Side-chain substitutions in a minibinder against a phasin

A phenylalanine lying beside a patch of alanines marks an otherwise highly charged helical site on the target, a phasin protein from Phyllobacteriaceae. The binder is an 85-residue helical miniprotein. Nothing here has been assayed: the structures and all effects on binding are a model's predictions.

Target sequence: MTDWVAILKEQTATGDRMGREVPQMLANPDISEAQVKTLFSALEKQAEFVEKLRMALEKFGHDFSIIKAAERLEERYADLAASVAEKLKAMRG

Starting binder sequence: DEELERMTEEEIDREIARLRKDKDLPKLLKALLIRVEALLDALARRPKNSAAQKEKIARVERFGAKIRKAYREVLRMIVDGELNQ

Predicted starting complex, target first:
Amino acid sequence: MTDWVAILKEQTATGDRMGREVPQMLANPDISEAQVKTLFSALEKQAEFVEKLRMALEKFGHDFSIIKAAERLEERYADLAASVAEKLKAMRG
Amino acid sequence: DEELERMTEEEIDREIARLRKDKDLPKLLKALLIRVEALLDALARRPKNSAAQKEKIARVERFGAKIRKAYREVLRMIVDGELNQ
């Protein structure tokens, strides 16, 4: 039996780390456009994974508070991805 | 947010489709998502003592899911150079 809540806890810890590290990476003056694109793709994959995790939590009838935590994590990755997209636009223009 | 609370899924789908034609699309989608999340927070603080209330919460959660997916799709388009936002 898959323990979706345990997976969410692991992913929340990862999201907390990314919330600290991504801004630091974007502030690095030596970061390349290729590195920024790779970072965007990684955040996109994480957002998609968390979306599937949220859907599994909903499908198996988990508590609203657990589903809300998954939604907040999905949004965190979307906001990080938005910051990366903005950085890429600035580098191009 | 009484307007969002009364909307059907078809109405939110049409609103998202309408917003896709606007040049300020990422900002408009984010603003709409903020409204949905505020409504969910308010609904979460209420007692869930009826099936109608539970269905309302589930419907608004689906609004949020649709909007988040559209937002990520727009960000990908920006990265791919398909939008100038």

The binder's fourth helix runs along the site from target Phe64 to target Phe40, while its third helix faces target Lys68, Arg72, Glu75 and Asp79. Each design is made from and compared with the incumbent, the best design so far, which at first is the starting binder.

The binder with Glu37 to Ala and Tyr71 to Asp is predicted to grip the target far less tightly. Ala37 removes a negative charge near target Glu75, while Asp71 replaces a ring resting on target Ala78 and Ala82 with a short acid. No reliable pose emerges, so lost packing is a plausible cause that cannot be separated from the change at position 37.

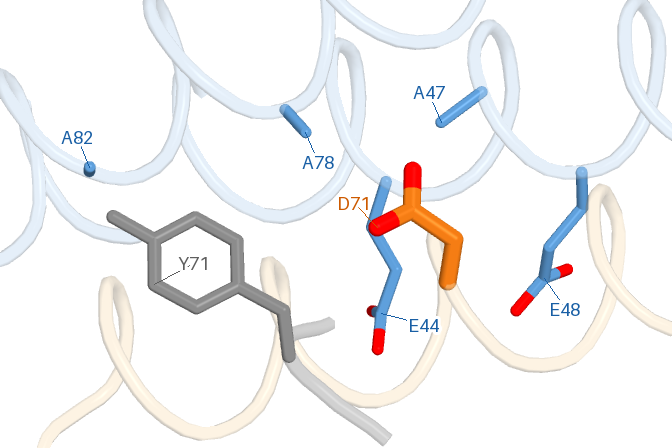
Tyr71 to Asp is overlaid on the earlier pose, with the old side chain gray, the new one orange and target residues, including Ala78 and Ala82, blue. In every panel, a dashed line is a polar contact in that particular model; only those that persist from model to model count as bonds in the text.

With Leu33 to Lys applied in the third helix, predicted binding is reduced. The leucine only grazes target Glu75. The lysine forms salt bridges with target Glu75 and Asp79, but binder Lys30 loses those same partners, suggesting that the added charge merely displaces a neighbour.

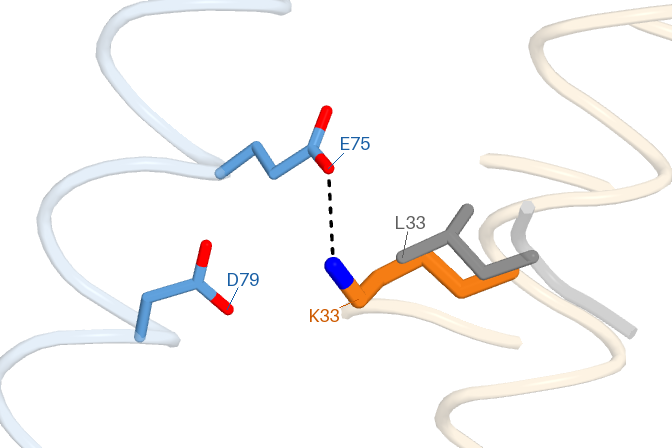
Leu33 to Lys is shown with target Glu75 and Asp79.

The Ala44 to Glu design has a computed affinity similar to the incumbent's. Either side chain lies against target Phe64, and the added carboxylate finds no charged partner. The substitution is not kept.

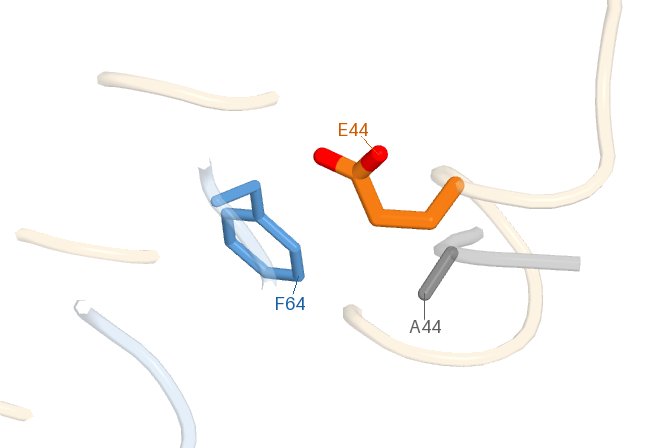
Ala44 to Glu is shown with target Phe64.

For Arg72 to Tyr with Gln85 to Trp, the modelled change in binding is a large decrease. In the incumbent, binder Arg72 rests on target Ala47 and pairs with Glu51, while the binder's terminal Gln85 only brushes target Lys89. Tyrosine cannot supply that charge pairing, but the complex is too uncertain to assign the loss to either substitution.

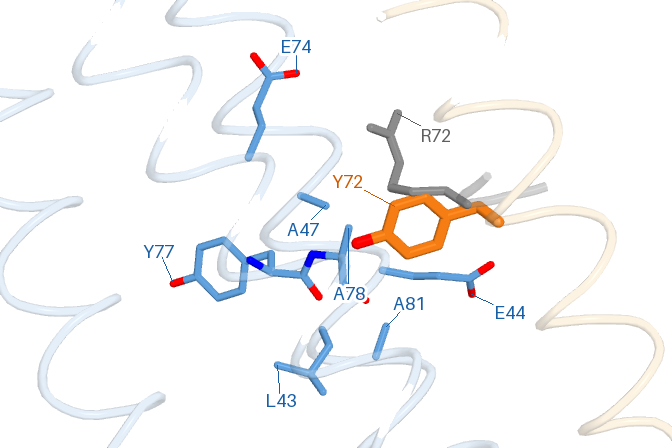
Arg72 to Tyr is shown with target Ala47, Glu74, Tyr77 and Ala78.

The form carrying Tyr71 to Phe and Arg72 to Glu is expected to hold the target much less tightly. It has no dependable placement. Phe71 retains the ring that meets the target's alanines, whereas Glu72 reverses a charge facing target Glu51. Repulsion is the likelier explanation, although neither change is tested alone.

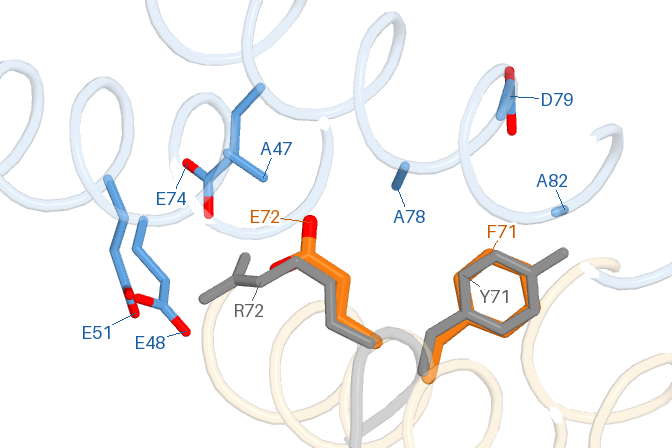
Tyr71 to Phe and Arg72 to Glu are overlaid on the earlier pose near target Ala47, Glu51, Ala78 and Ala82.

With Arg76 to Gln in the fourth helix, modelled binding is reduced. Glutamine still lies against target Phe40 but gives up the arginine's hydrogen bond to target Ser41 and salt bridge to Glu44. Binder Arg72 takes over the pairing with Glu44, apparently without making up the difference, so a long, positive side chain seems to suit position 76.

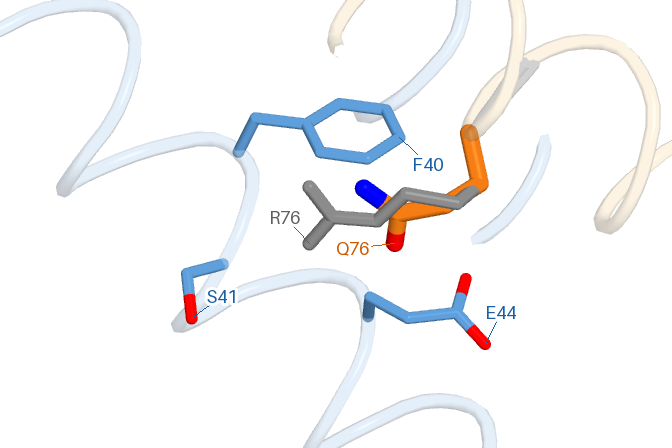
Arg76 to Gln is shown with target Phe40, Ser41 and Glu44.

The design combining Arg68 to Lys and Arg76 to Val has far lower predicted affinity. Binder Arg68 originally bridges target Glu71 and Glu74, which lysine's smaller charged group may do less well. Valine cannot reproduce Arg76's polar bonds to target Ser41 and Glu44. With no trustworthy pose, both explanations remain inferences.

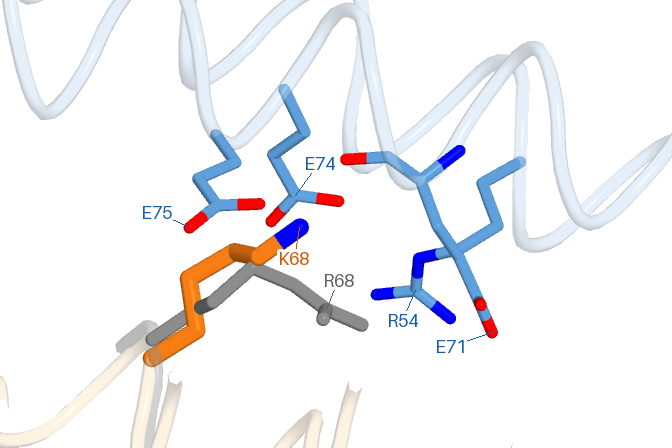
Arg68 to Lys is overlaid on the earlier pose near target Arg54, Glu71, Glu74 and Glu75.

Glu37 to Lys with Arg72 to Tyr gives a large decrease in computed binding. Lys37 turns a like-charge approach to target Glu75 into a salt bridge, but binder Lys30 loses its own bridge there. Tyr72 lies across target Ala47, Ala78 and Ala81 and hydrogen bonds to the Ala78 backbone, while the pairing with target Glu51 disappears. The new contacts apparently fail to replace the old.

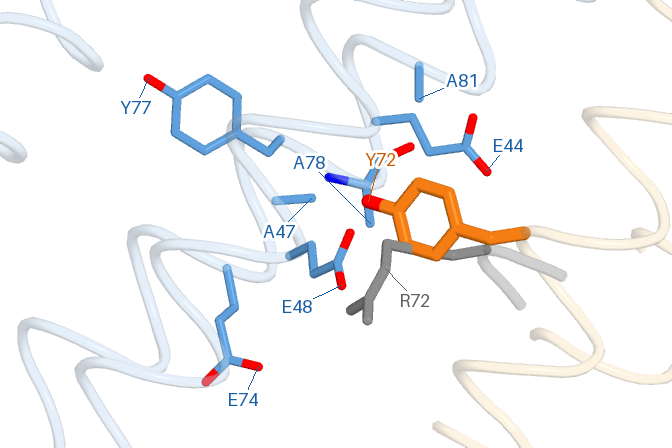
Arg72 to Tyr is shown with target Ala47, Ala78 and Ala81.

The binder bearing Ala65 to Asp and Val79 to Glu is predicted to grip far less tightly. Ala65 scarcely reaches target Arg54, whereas Val79 sits among target Phe40, Ala85 and Leu88. Burying a carboxylate on that nonpolar surface is probably costly, though there is no settled pose and Asp65 may contribute.

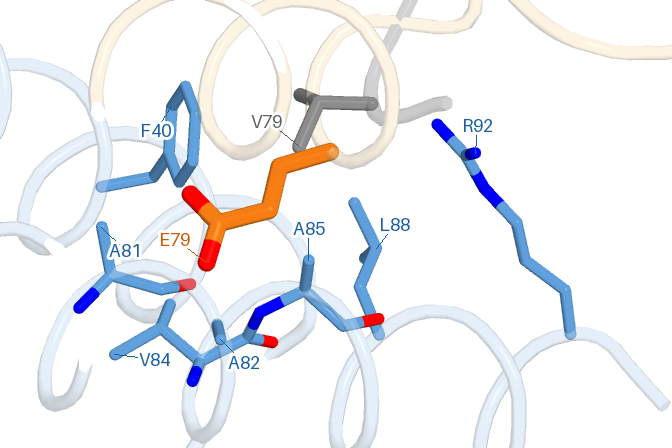
Val79 to Glu is overlaid on the earlier pose near target Phe40, Ala85 and Leu88.

With Leu40 to Phe and Val79 to Trp applied, expected binding is greatly reduced. Binder Leu40 only skims target Lys68 and Glu71, while Val79 already fits against target Phe40, Ala85 and Leu88. The larger rings may crowd the interface, but the design cannot be placed reliably enough to show where.

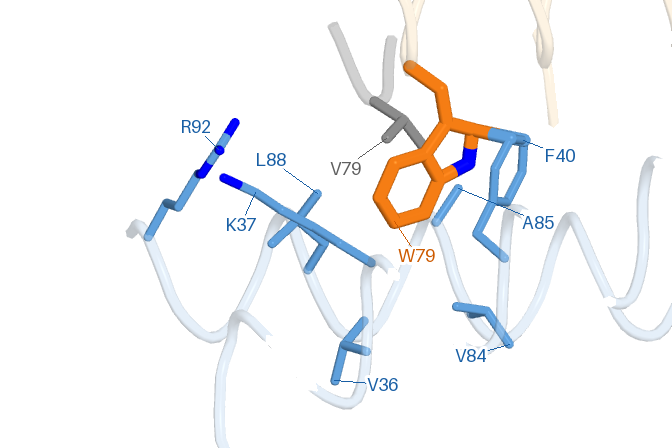
Val79 to Trp is shown with target Phe40, Ala85, Leu88 and Arg92.

The design with Lys30 to Arg and Ala65 to Met has lower modelled affinity than the incumbent. Met65 makes fuller contact with target Arg54 than alanine does, but Arg30 keeps only the salt bridge to target Asp79 and loses the one to Glu75. Either change could be responsible.

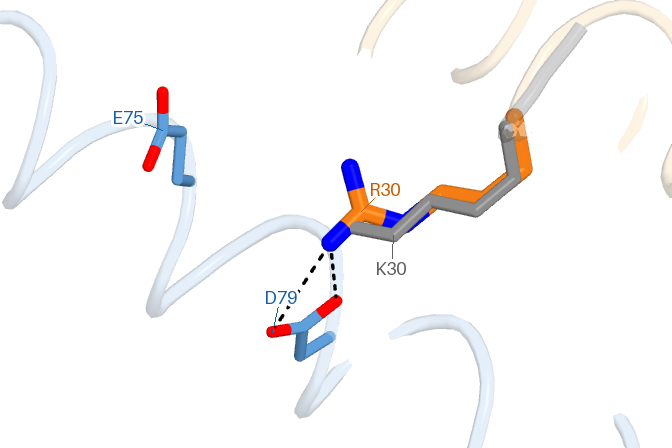
Lys30 to Arg is shown with target Glu75 and Asp79.

For Glu37 to Asn, the predicted change in binding is an increase. A neutral amide now hydrogen bonds to target Glu75 where an acid previously sat close to it. Binder Leu33 and Arg68 also settle against Glu75, and Arg68 forms a salt bridge with it as Lys30 lets go. Relief of repulsion plausibly allows this closer fit, and the design becomes the incumbent.

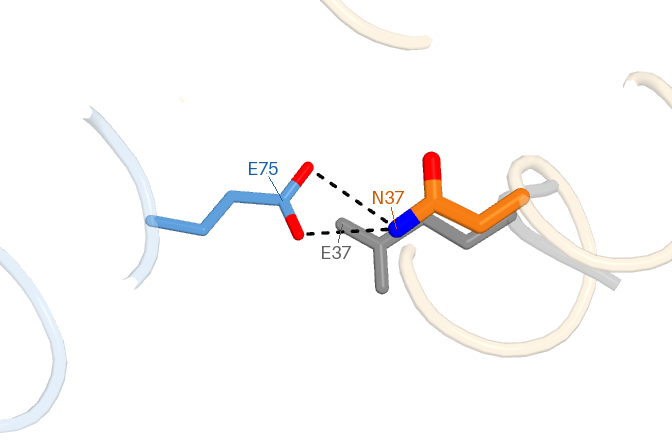
Glu37 to Asn is shown with target Glu75.

The form with Leu33 to Asn and Glu61 to Arg is computed to grip the target more tightly. Asn33 exchanges packing against target Glu75 for a hydrogen bond. Arg61 replaces an acid near target Glu58 and Glu71, lying along Phe64 and Ile67 and pairing with Glu71. Binder Arg68 trades its bridges to target Glu71 and Glu75 for one to Glu51, which binder Arg72 releases. Better charge matching is a reasonable explanation, but the gain belongs to the pair, and both are carried forward.

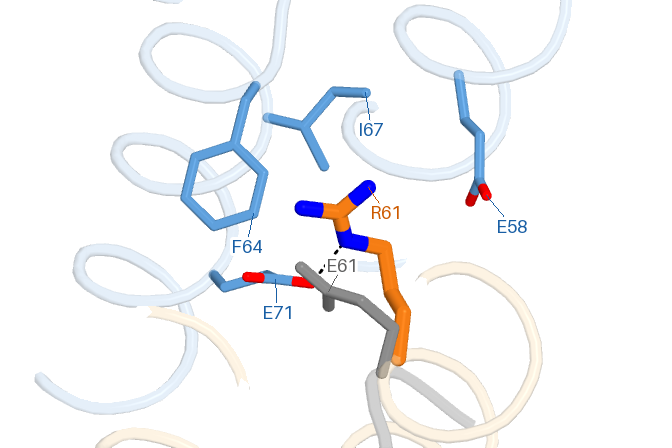
Glu61 to Arg is shown with target Glu58, Phe64, Ile67 and Glu71.

With Arg68 to Tyr and Leu75 to Gln, predicted binding is sharply reduced. The first removes the charge that pairs with target Glu51 and Glu74, and the second puts a polar amide where leucine covers target Phe40, Ala81 and Ala82. No convincing pose results, and either loss could matter.

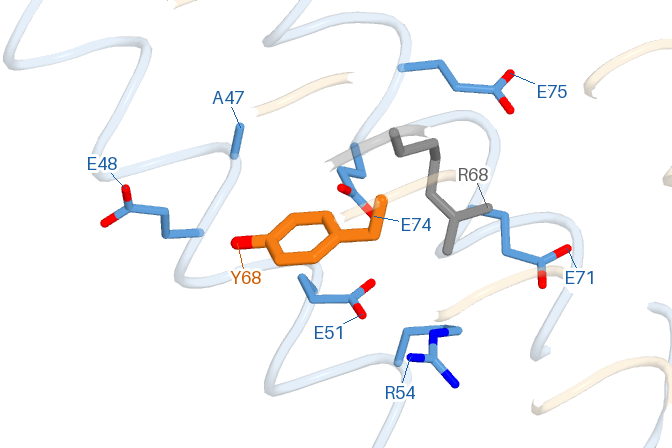
Arg68 to Tyr is overlaid on the earlier pose near target Glu51, Glu71, Glu74 and Glu75.

The design pairing Leu25 to Ala with Glu82 to Leu has higher computed affinity. Position 25 makes no lasting target contact in either form. Neither does Glu82, but Leu82 lies against target Leu88 and Lys89 and makes a backbone hydrogen bond with Arg92. Binder Leu83 gains contact with target Lys37 and Leu88, and binder Tyr71 hydrogen bonds to target Asp79. In exchange, binder Ile78 leaves target Lys89, and binder Val79 leaves target Leu88 and Arg92. Extending nonpolar contact to the helix end probably helps, though Ala25 may act indirectly. Both substitutions enter the incumbent.

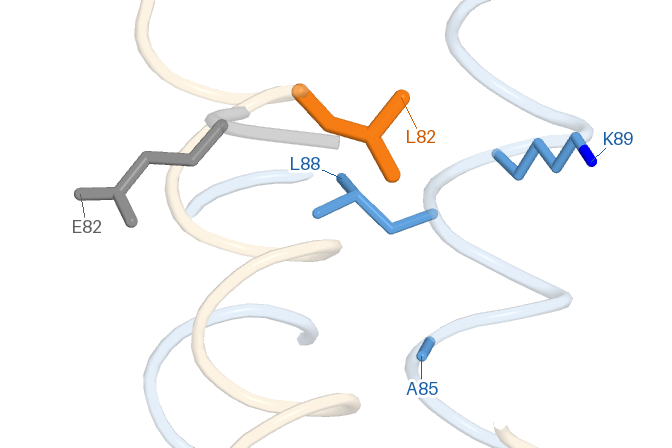
Glu82 to Leu is shown with target Ala85, Leu88 and Lys89, with the old binder overlaid on the new pose.

For Leu40 to Arg, the model predicts essentially no change in binding. The leucine hardly meets the target, whereas arginine reaches target Phe64 and Lys68 and forms a salt bridge with Glu71. Target Glu51 also switches from binder Arg68 to binder Arg72. The nearby positive charge of target Lys68 may cancel any benefit, and Leu40 stays.

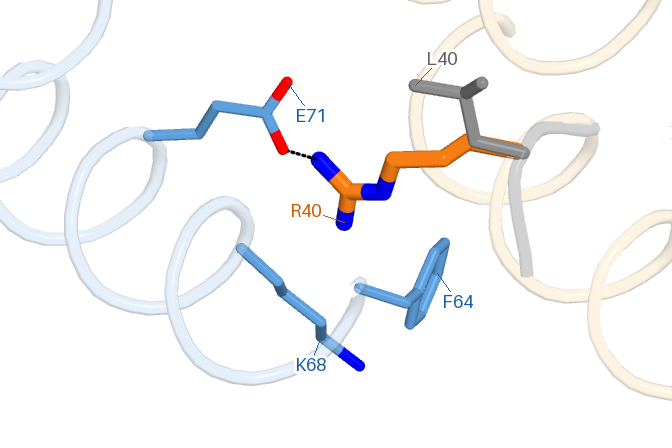
Leu40 to Arg is shown with target Phe64, Lys68 and Glu71.

The binder with Asn37 to Gln and Leu75 to Glu is expected to hold the target less tightly. Asn37 in the incumbent hydrogen bonds to target Arg72 and Glu75, but the longer glutamine turns to target Lys68. The new glutamate still touches target Phe40 and Ala82 but loses Ala81, and binder Arg61 loses its bridge to target Glu71. Both the redirected amide and the charge on a nonpolar patch are plausible costs.

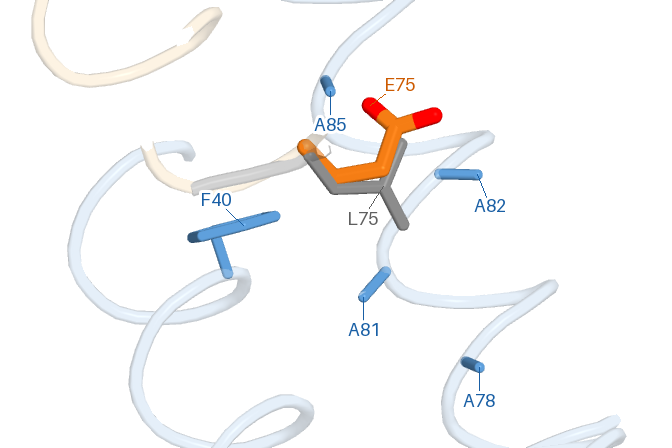
Leu75 to Glu is shown with target Phe40, Ala81 and Ala82.

With Val36 to Arg and Tyr71 to His applied, modelled binding is roughly maintained. Val36 has no persistent contact, while Arg36 pairs with target Glu71 but approaches the like charge of target Arg72. His71 stays on target Ala78 without tyrosine's hydrogen bond to Asp79, and binder Ile57 and Arg61 lose contact with target Phe64. Gains and losses appear to balance, and the incumbent stands.

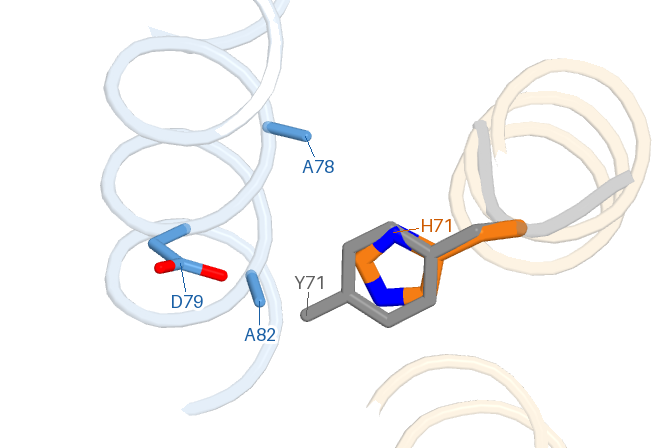
Tyr71 to His is shown with target Ala78, Asp79 and Ala82.

The design with Arg61 to Tyr and Arg76 to Tyr has far lower predicted affinity. These arginines pair with target Glu71 and Glu44, respectively, at widely separated points along the fourth helix. Neutral rings cannot preserve those salt bridges, a likely reason for the decline, although the new contacts are too uncertain to describe.

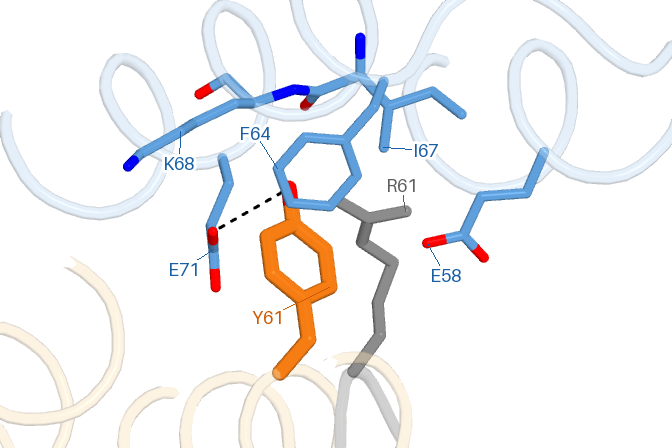
Arg61 to Tyr is shown with target Glu58, Phe64, Ile67 and Glu71.

The best design overall carries Leu25 to Ala, Leu33 to Asn, Glu37 to Asn, Glu61 to Arg and Glu82 to Leu. It ranks far above the starting binder in predicted binding, and its interface is modelled with confidence.

Final binder sequence: DEELERMTEEEIDREIARLRKDKDAPKLLKALNIRVNALLDALARRPKNSAAQKEKIARVRRFGAKIRKAYREVLRMIVDGLLNQ

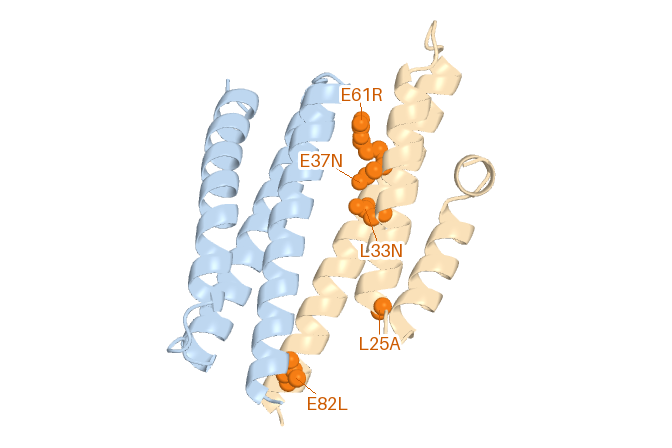
The final complex shows the target in pale blue and the binder in pale orange, with side chains that differ from the start as orange spheres.

Against this target, the predictions favor a fourth helix that presents arginines to the glutamates of the site. Binder Arg61 pairs with target Glu71, binder Arg68 with Glu51 and Glu74, binder Arg72 with Glu74, and binder Arg76 with Glu44. Only Arg76 is supported by a single substitution, but every design that removes one of these arginines fares worse. Around target Glu75, the preference is for short, neutral hydrogen-bonding side chains, namely binder Asn37 and, less certainly, Asn33, with Lys30 serving target Asp79.

The predictions also favor medium-sized aliphatic side chains at binder positions 75, 79, 82 and 83, covering target Phe40, the neighbouring alanines and Leu88. A ring at binder position 71 rests on target Ala78, while binder Ala44, Ile57 and Arg61 meet target Phe64. The changes to avoid, judged largely from paired substitutions, are polar or very bulky residues on the nonpolar patch, acids facing the target's glutamates, and added positive charges that only take a partner from another binder residue.